Researcher: A tryptophan on a short helix stands out on this target, a Cro/CI family transcriptional regulator from Lactobacillales. The binder is a nanobody that places side chains against that tryptophan and the acidic loop beside it. Here are the two chains.

Target sequence: MNQWLKKKRESLGYTQESFAKEIGIAKTTYSSYEQGYRNPTVQTAKKMAKILQVPWTIFFDEEVLETYDF

Starting nanobody: QVQLQESGGGLVQAGGSLRLSCAASGQTFGTFLMGWFRQAPGKEREFVALINLRGGTTYYADSVQGRFTISRDNAETTVYLQMNSLKPEDTAVYYCAAYQRNLRNPRDYTSYWGQGTQVTVSS

The predicted pose of the binder on its target:
Amino acid sequence: MNQWLKKKRESLGYTQESFAKEIGIAKTTYSSYEQGYRNPTVQTAKKMAKILQVPWTIFFDEEVLETYDF
Amino acid sequence: QVQLQESGGGLVQAGGSLRLSCAASGQTFGTFLMGWFRQAPGKEREFVALINLRGGTTYYADSVQGRFTISRDNAETTVYLQMNSLKPEDTAVYYCAAYQRNLRNPRDYTSYWGQGTQVTVSS
């Protein structure tokens, strides 16, 4: 489960549904990113990172996802 | 700092293959992603392939999925891009990229880029 992603989305006032809509993907697809079942494409990661104001490479950094609170 | 040395570009007929190499040297500790981007004349630089250097997970642009394979040398920070079934639309300057974690602030990274290698696919 990607706690940093959930916390960052919530800090900006988005639900999973409204954030997925902002990115242009299905809510179920976005939910899978938060649960850690899927990685986004690089293109989708860059879209999300721009809104969340985080480096897009964080989505692909296997050492950060479990321990960091952004 | 990290230096990237690309090689393997050239002219090839459509349907042919090329293998690009990118060797990272210098202070490479903390490098966690490497990959390839490309830029055709008059177009924006676009993502091609990425590999996570710890777990080995690979990622591809839809346009190259199934034709290109990114891999790495397990002992070193060298990555390869095997490009098969090349098409004229693959013609571009291919850039190697490396992403190094900032150990004092892991939320940050430094990106490094090679000078690019030309790939030209003739029809």

Both are numbered sequentially, so the nanobody numbers follow no antibody scheme. What does the starting interface look like?

Modeller: The tryptophan is target W56. Poses and outcomes alike are computed here; no affinity has been measured. In the starting model, binder L50 and Y99 lie against W56, while binder L33 and Y59 reach target F60, further along the helix. Next comes an acidic loop, D61, E62 and E63, faced by binder R54 and R101. Binder R107 and P106 meet the target's tail at Y68, D69 and F70.

Researcher: Trial 1 is Y59W, in CDR2. One aromatic replaces another, larger one. How does it fare?

Modeller: It is predicted to be tolerated, with no real change, so the working design stays as it is. Y59 hydrogen-bonds to target N39 and lies against N39 and F60. W59 keeps both packing contacts but loses the hydrogen bond. Probably the broad aromatic surface makes up for the missing bond.

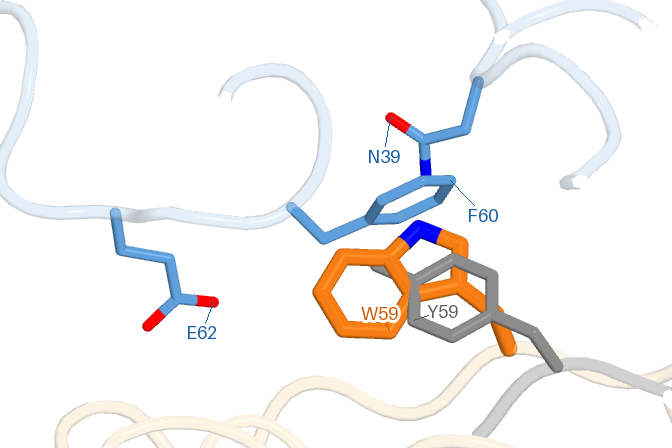
Close-up of Y59W, with the old side chain gray, the new one orange, and target residues N39, F60 and E62 blue. Each close-up shows one of several predicted models, with close polar atoms joined by dashes; the text follows the consensus of the predictions, so the two can differ.

Researcher: Trial 2 is Y59G, which takes the side chain away altogether.

Modeller: That is computed to be unfavorable, and it is not kept. The model gives no reliable placement for G59, so its new contacts can't be read. What goes is the ring that covered N39 and F60. Glycine has no side chain to replace it, which is the likely reason.

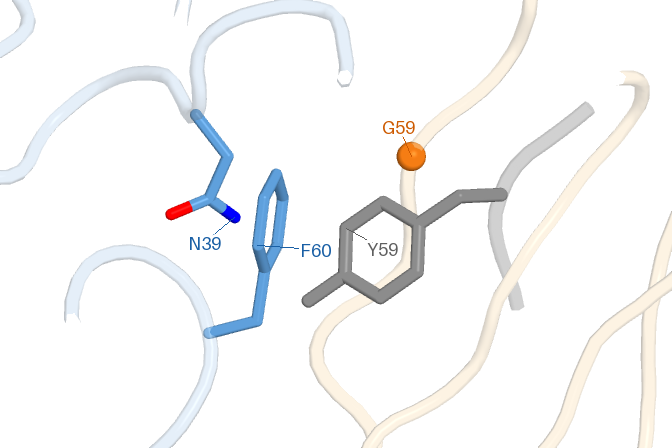
Close-up of Y59G beside target residues N39 and F60.

Researcher: Trial 3 moves to CDR3 with Y99L, a greasy side chain without a ring.

Modeller: A predicted loss, so Y99 remains. The tyrosine sits against target W56 and T57, whereas L99 has no dependable modelled position. Leucine is hydrophobic enough for such a spot, so the missing aromatic ring is the likelier problem.

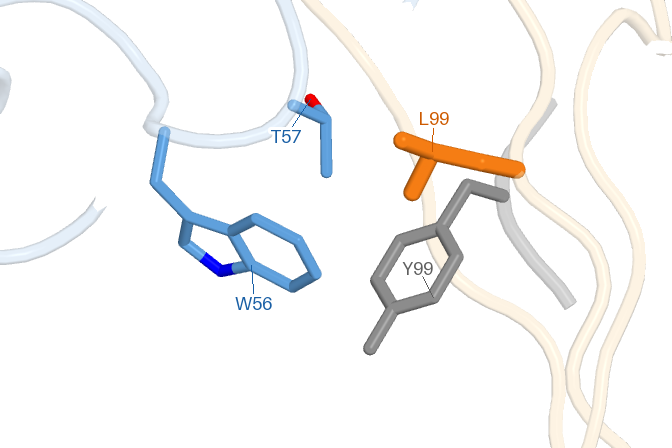
Close-up of Y99L beside target residues W56 and T57.

Researcher: Trial 4 is R101Y, also in CDR3. Here a positive charge gives way to a neutral aromatic.

Modeller: This swap is predicted to be damaging and is dropped. R101 forms salt bridges with target D61 and E63 and also packs against E63. The pose of Y101 is too uncertain to interpret, but a neutral tyrosine cannot form salt bridges with those two acids, which may well explain the result.

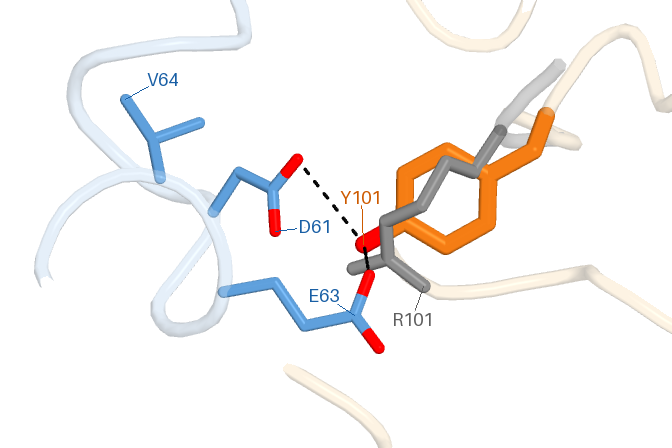
Close-up of R101Y beside target residues D61, E63 and V64.

Researcher: Trial 5 returns to position 99 with Y99R, which is long and charged.

Modeller: It is computed to be unfavorable, and the working design is unchanged. Tyrosine's contacts with W56 and T57 are again the ones at stake, and R99 isn't placed with any confidence. As with leucine, the ring is gone, and that is the simplest inference.

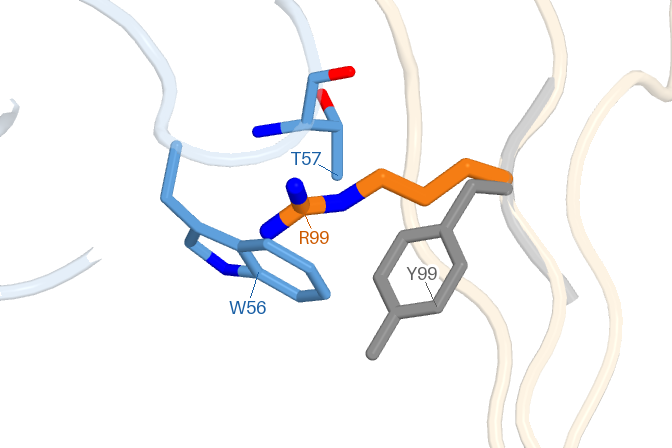
Close-up of Y99R, the variant laid onto the earlier design's pose, beside target residues W56 and T57.

Researcher: Trial 6 joins two CDR3 swaps, Y99F + R107A. One removes a hydroxyl, the other most of a long, charged side chain.

Modeller: The pair is predicted to be tolerated, at about the level of the working design, and isn't carried forward. F99 keeps the contacts with W56 and T57. R107 had hydrogen-bonded to the backbone of target D69 and packed against D69 and F70, while A107 touches Y68 instead. Elsewhere, L50 loses F60 and Y59 loses its bond to N39. Perhaps the tail contacts add little, but with two swaps together that stays open.

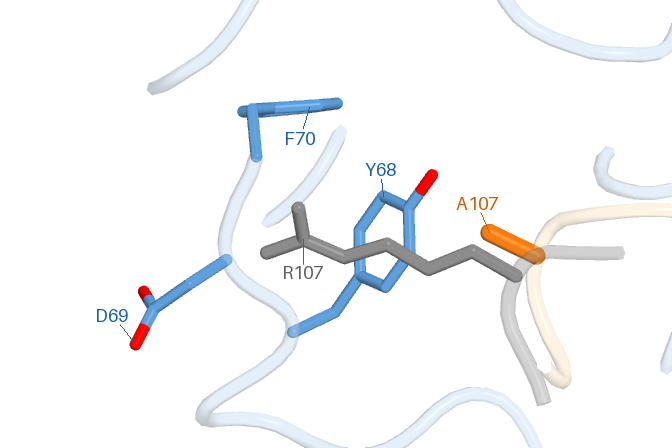
Close-up of R107A, from the trial of Y99F + R107A, beside target residues Y68, D69 and F70.

Researcher: Trial 7 is N52Y + Y59T, both in CDR2. The ring leaves position 59 and another arrives at 52.

Modeller: A predicted loss, and neither swap is kept. N52 hydrogen-bonds to the backbone of target F60 and packs against E62, while Y59 covers N39 and F60. Neither new residue has a trustworthy pose. Threonine is much smaller than tyrosine, which could cost cover over F60, though the trial cannot separate the two swaps.

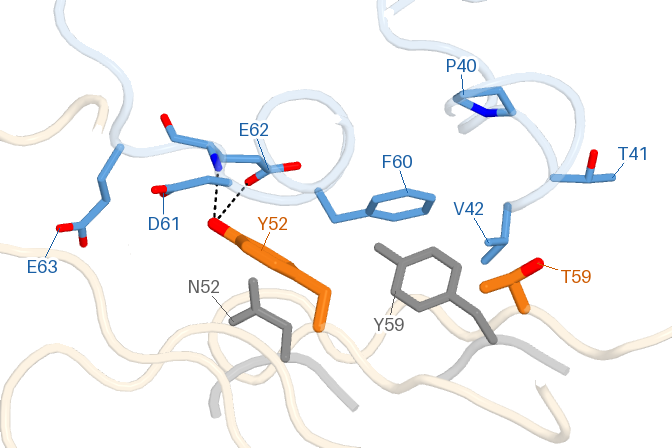
Close-up of N52Y + Y59T beside target residues including V42, F60, D61, E62 and E63.

Researcher: Trial 8 is L33N + Y59L. A polar residue enters CDR1 and an aliphatic one enters CDR2.

Modeller: It is predicted to be damaging, by a large margin, so both original residues stay. L33 packs against target T57 and F60, and Y59 shares F60 with it. The modelled positions of N33 and L59 are unreliable. A polar asparagine is a poor match for the ring of F60, but the blame can't be divided between the swaps.

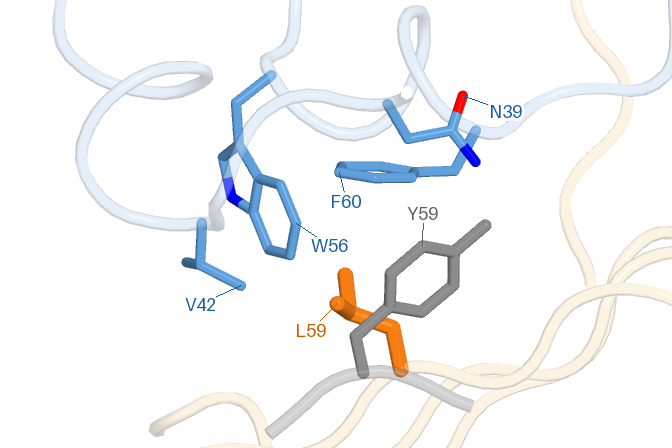
Close-up of Y59L, from the trial of L33N + Y59L, beside target residues N39, V42, W56 and F60.

Researcher: Trial 9 is N52R + Y59F. CDR2 gets a long positive side chain at 52 and loses a hydroxyl at 59.

Modeller: A large predicted gain, and both swaps join the working design. R52 keeps the hydrogen bond to the backbone of F60 and the packing against E62. It adds a hydrogen bond to N39, a salt bridge with E62 and packing against F60. F59 still covers N39 and F60, without tyrosine's bond to N39. Some contacts are lost nearby, including G55's backbone hydrogen bond to E62. Arginine's positive charge suits this acidic loop, a likely contributor, though the swaps arrived together.

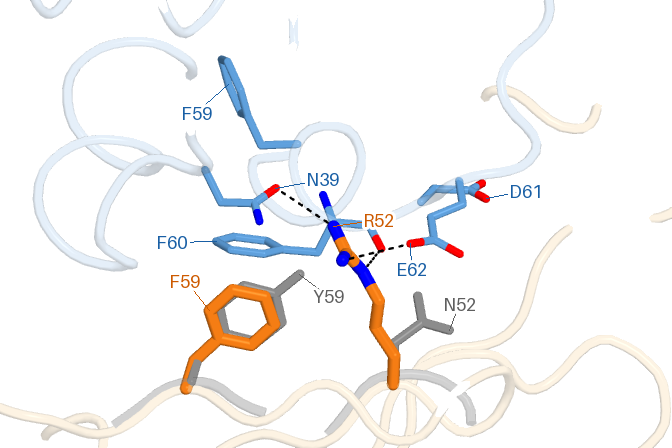
Close-up of N52R + Y59F beside target residues N39, F59, F60, D61 and E62.

Researcher: From that new working design, trial 10 is L50Y + R101K. A larger side chain enters CDR2, and one positive residue replaces another in CDR3.

Modeller: This is computed to be strongly unfavorable, so L50 and R101 stay. L50 lies against W56, and R101 packs against and forms salt bridges with D61 and E63. Neither replacement is placed reliably. Lysine keeps the positive charge, so charge alone doesn't account for the loss. Tyrosine's extra bulk beside W56 is one possibility, but the pair leaves it unsettled.

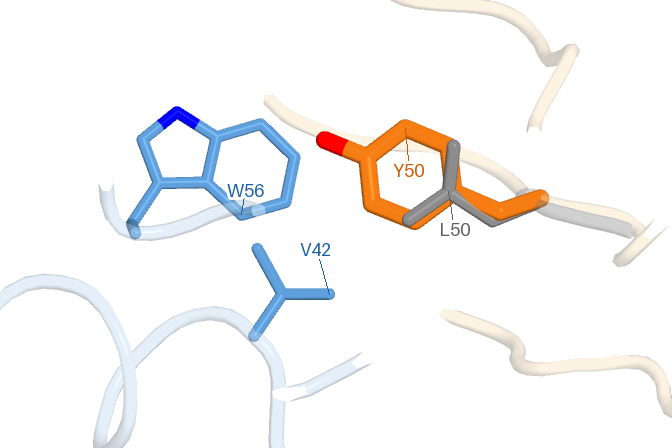
Close-up of L50Y, from the trial of L50Y + R101K, the variant laid onto the earlier design's pose, beside target residues V42 and W56.

Researcher: Trial 11 is L103I in CDR3, a change of shape between two aliphatic residues of the same size.

Modeller: A predicted gain, and I103 is carried forward. Neither the old leucine nor the new isoleucine has a steady contact with the target, so the contacts don't explain the improvement.

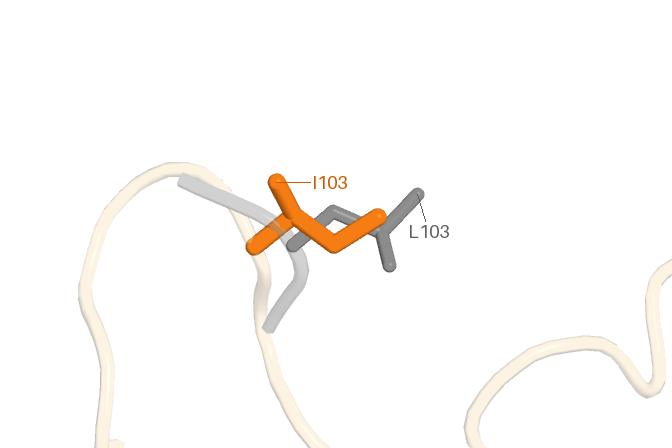
Close-up of L103I, with no target residue close enough to be drawn.

Researcher: Trial 12 is R52E + R107H. The charge at 52 is reversed, and the tail-facing arginine becomes histidine.

Modeller: The pair is predicted to be very damaging, and the working design keeps both arginines. R52 has its salt bridge with E62 and its hydrogen bonds to N39 and the backbone of F60, while R107 packs against F70. No firm pose emerges for either new residue. Glutamate would bring negative charge towards E62, a plausible cause, but the part played by H107 is unknown.

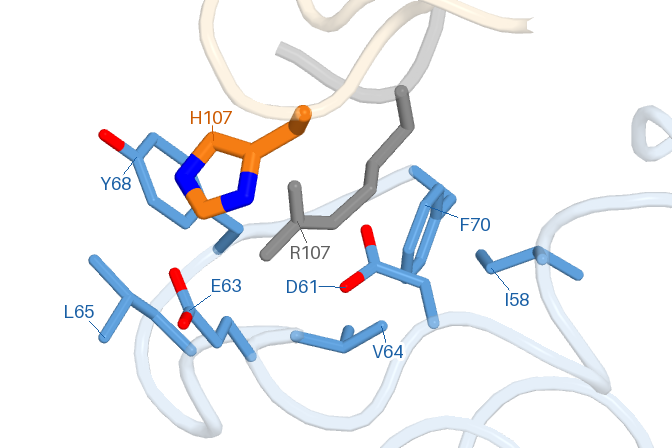
Close-up of R107H, from the trial of R52E + R107H, the variant laid onto the earlier design's pose, beside target residues including D61, E63, Y68 and F70.

Researcher: Trial 13 is G55S in CDR2, which adds a small polar side chain.

Modeller: It is predicted to be advantageous, and S55 joins the working design. G55 has no steady target contact at this stage, whereas S55 hydrogen-bonds to E62. Around it, R52 gives up its salt bridge with E62 but gains a hydrogen bond to the backbone of target F59, and R54 packs against E63. A small hydroxyl beside an acid is a sensible match, and probably part of the gain.

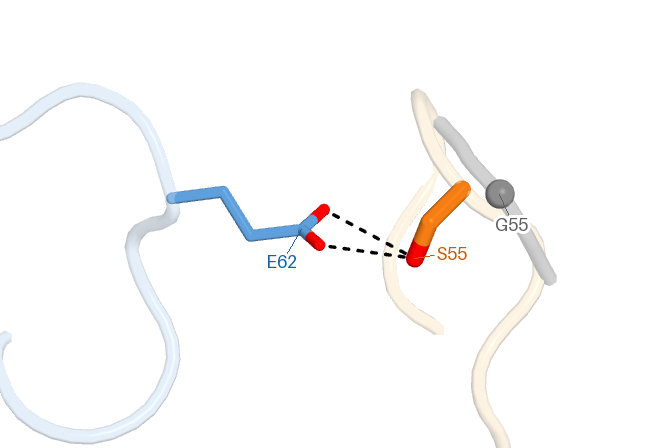
Close-up of G55S beside target residue E62.

Researcher: Trial 14 stays there with S55E, which is longer and negatively charged.

Modeller: A predicted loss, so serine stays. The hydrogen bond from S55 to E62 is replaced by E55 holding a like charge close to that same residue. R52 recovers its salt bridge with E62, but its bond to the backbone of target F59 and R54's packing against E63 disappear. Repulsion between the two acids is the likely reason.

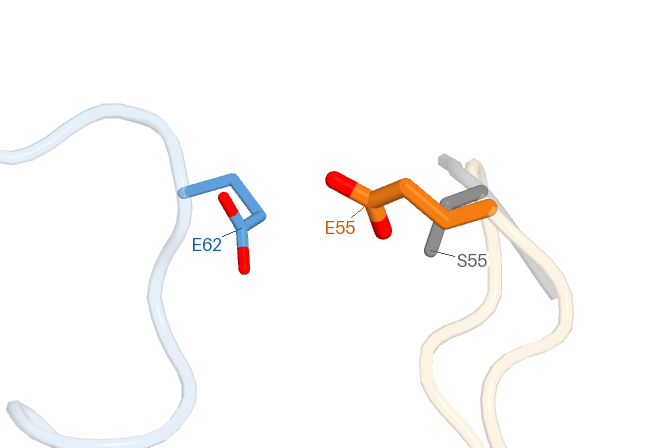
Close-up of S55E beside target residue E62.

Researcher: Trial 15 is T31I in CDR1, polar to hydrophobic.

Modeller: No real change is computed; the swap is tolerated but not adopted. Position 31 has no steady target contact with either residue. The one listed difference is that R54 no longer packs against E63. With position 31 away from the interface, a small effect is unsurprising.

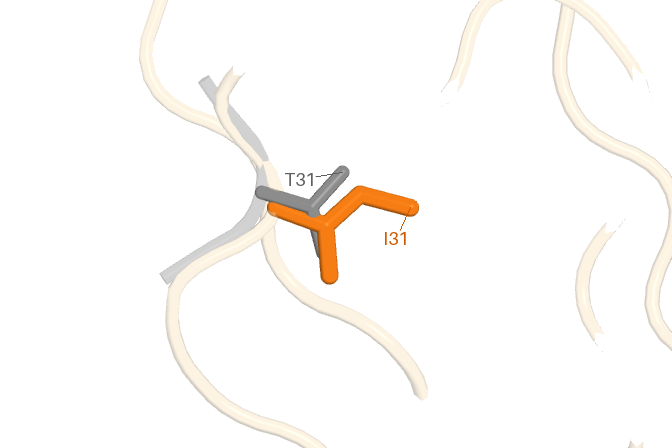
Close-up of T31I, with no target residue close enough to be drawn.

Researcher: Trial 16 tests Y99F alone, removing just the hydroxyl in CDR3.

Modeller: It comes out level with the working design, predicted to be tolerated, and Y99 stays. Both tyrosine and phenylalanine pack against W56 and T57. F32 gains contact with T57, while R107 loses D69. The ring seems to matter here more than the hydroxyl.

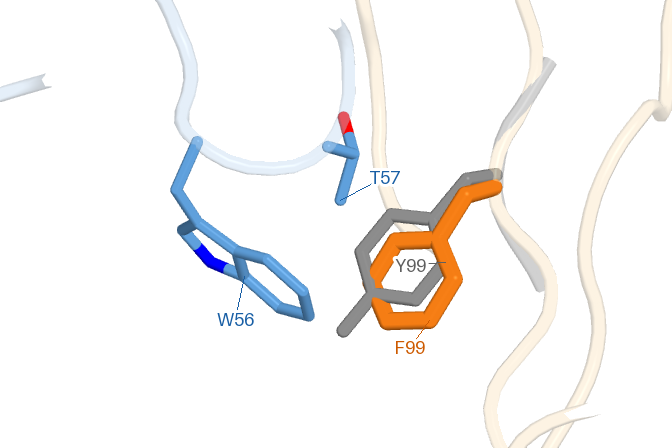
Close-up of Y99F beside target residues W56 and T57.

Researcher: Trial 17 is R52Q. The side chain stays long and polar but loses its charge.

Modeller: Little changes in the prediction, so this too is tolerated, and R52 stays. Arginine hydrogen-bonds to N39 and to the backbone of target F59 and F60, and packs against F60 and E62. Glutamine keeps only the bond to the F60 backbone and the packing against E62. Those retained contacts may be enough, as the working design has no salt bridge from R52 to lose.

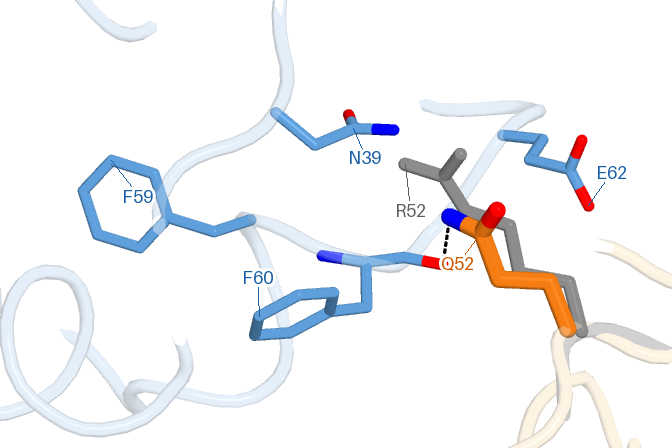
Close-up of R52Q beside target residues N39, F59, F60 and E62.

Researcher: Trial 18 is R52N, shorter again and back to the starting residue at this position.

Modeller: This one is computed to be unfavorable, and arginine is retained. N52 still hydrogen-bonds to the backbone of F60, but the bonds to N39 and the F59 backbone go, as does the packing against F60 and E62. Asparagine's shorter reach is the likely cause.

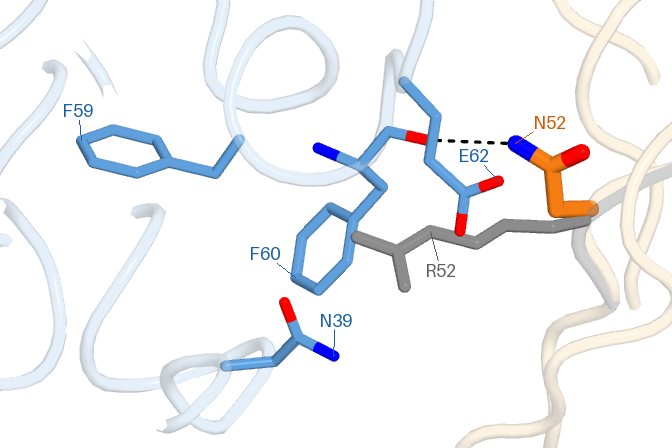
Close-up of R52N beside target residues N39, F59, F60 and E62.

Researcher: Trial 19 is L50I + F59P, two hydrophobic replacements in CDR2, one of them without a ring system like phenylalanine's.

Modeller: A large predicted loss, and neither is kept. L50 packs against W56, but I50 turns up against F60 instead. F59 covers N39 and F60, while P59 makes only a marginal contact with F60. R52 also loses its bond to the backbone of target F59. Losing the aromatic ring at 59 probably hurts, though the share due to I50 is unresolved.

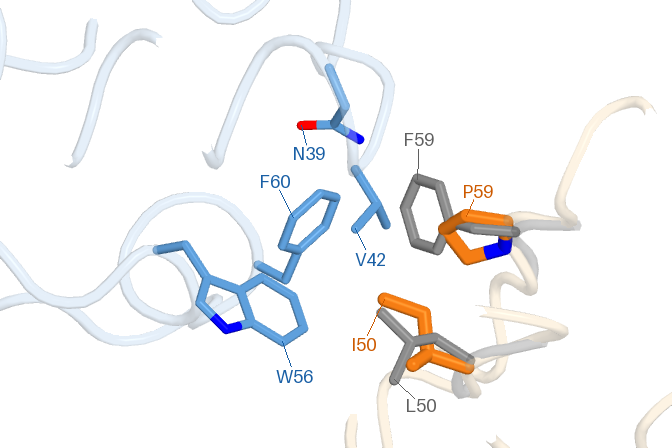
Close-up of L50I + F59P beside target residues N39, V42, W56 and F60.

Researcher: Where does that leave the overall best?

Modeller: It is the working design from trial 13: the starting nanobody with N52R, Y59F, L103I and G55S. It is predicted to be far better than the start.

Final design: QVQLQESGGGLVQAGGSLRLSCAASGQTFGTFLMGWFRQAPGKEREFVALIRLRSGTTFYADSVQGRFTISRDNAETTVYLQMNSLKPEDTAVYYCAAYQRNIRNPRDYTSYWGQGTQVTVSS

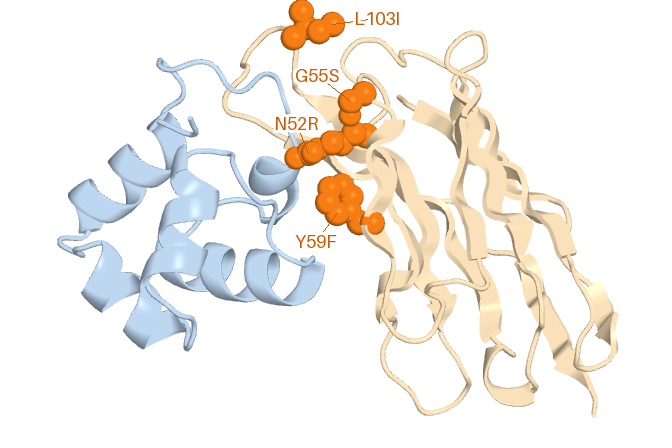
The whole final complex, with the target pale blue, the binder pale orange, and the side chains that differ from the start shown as orange spheres.

Researcher: What does this target want from a binder?

Modeller: The predictions favor a flat aromatic at binder position 99, against W56 and T57. Tyrosine and phenylalanine serve about equally, while leucine and arginine lose out. Position 59 also favors an aromatic, over N39 and F60. Glycine alone is worse there, and threonine, leucine and proline all appear in losing pairs.

Position 52 calls for a long polar side chain that reaches the F60 backbone. Arginine and glutamine come out level, and asparagine falls short. Position 55 suits small, polar serine beside E62.

Around D61, E62 and E63, the advice is to avoid adding negative charge. S55E shows this directly, and R52E agrees, though it was paired with R107H. R101 looks worth keeping for its salt bridges: tyrosine is worse there, and lysine was tried only alongside L50Y.

Leucine at 33 and 50 is the safer choice, but their replacements were tested only in pairs. Position 107 is unsettled, since alanine was tolerated and histidine was not, each with a partner. The benefit of I103 remains unexplained by contacts, a reminder that a contact list doesn't capture everything behind a prediction.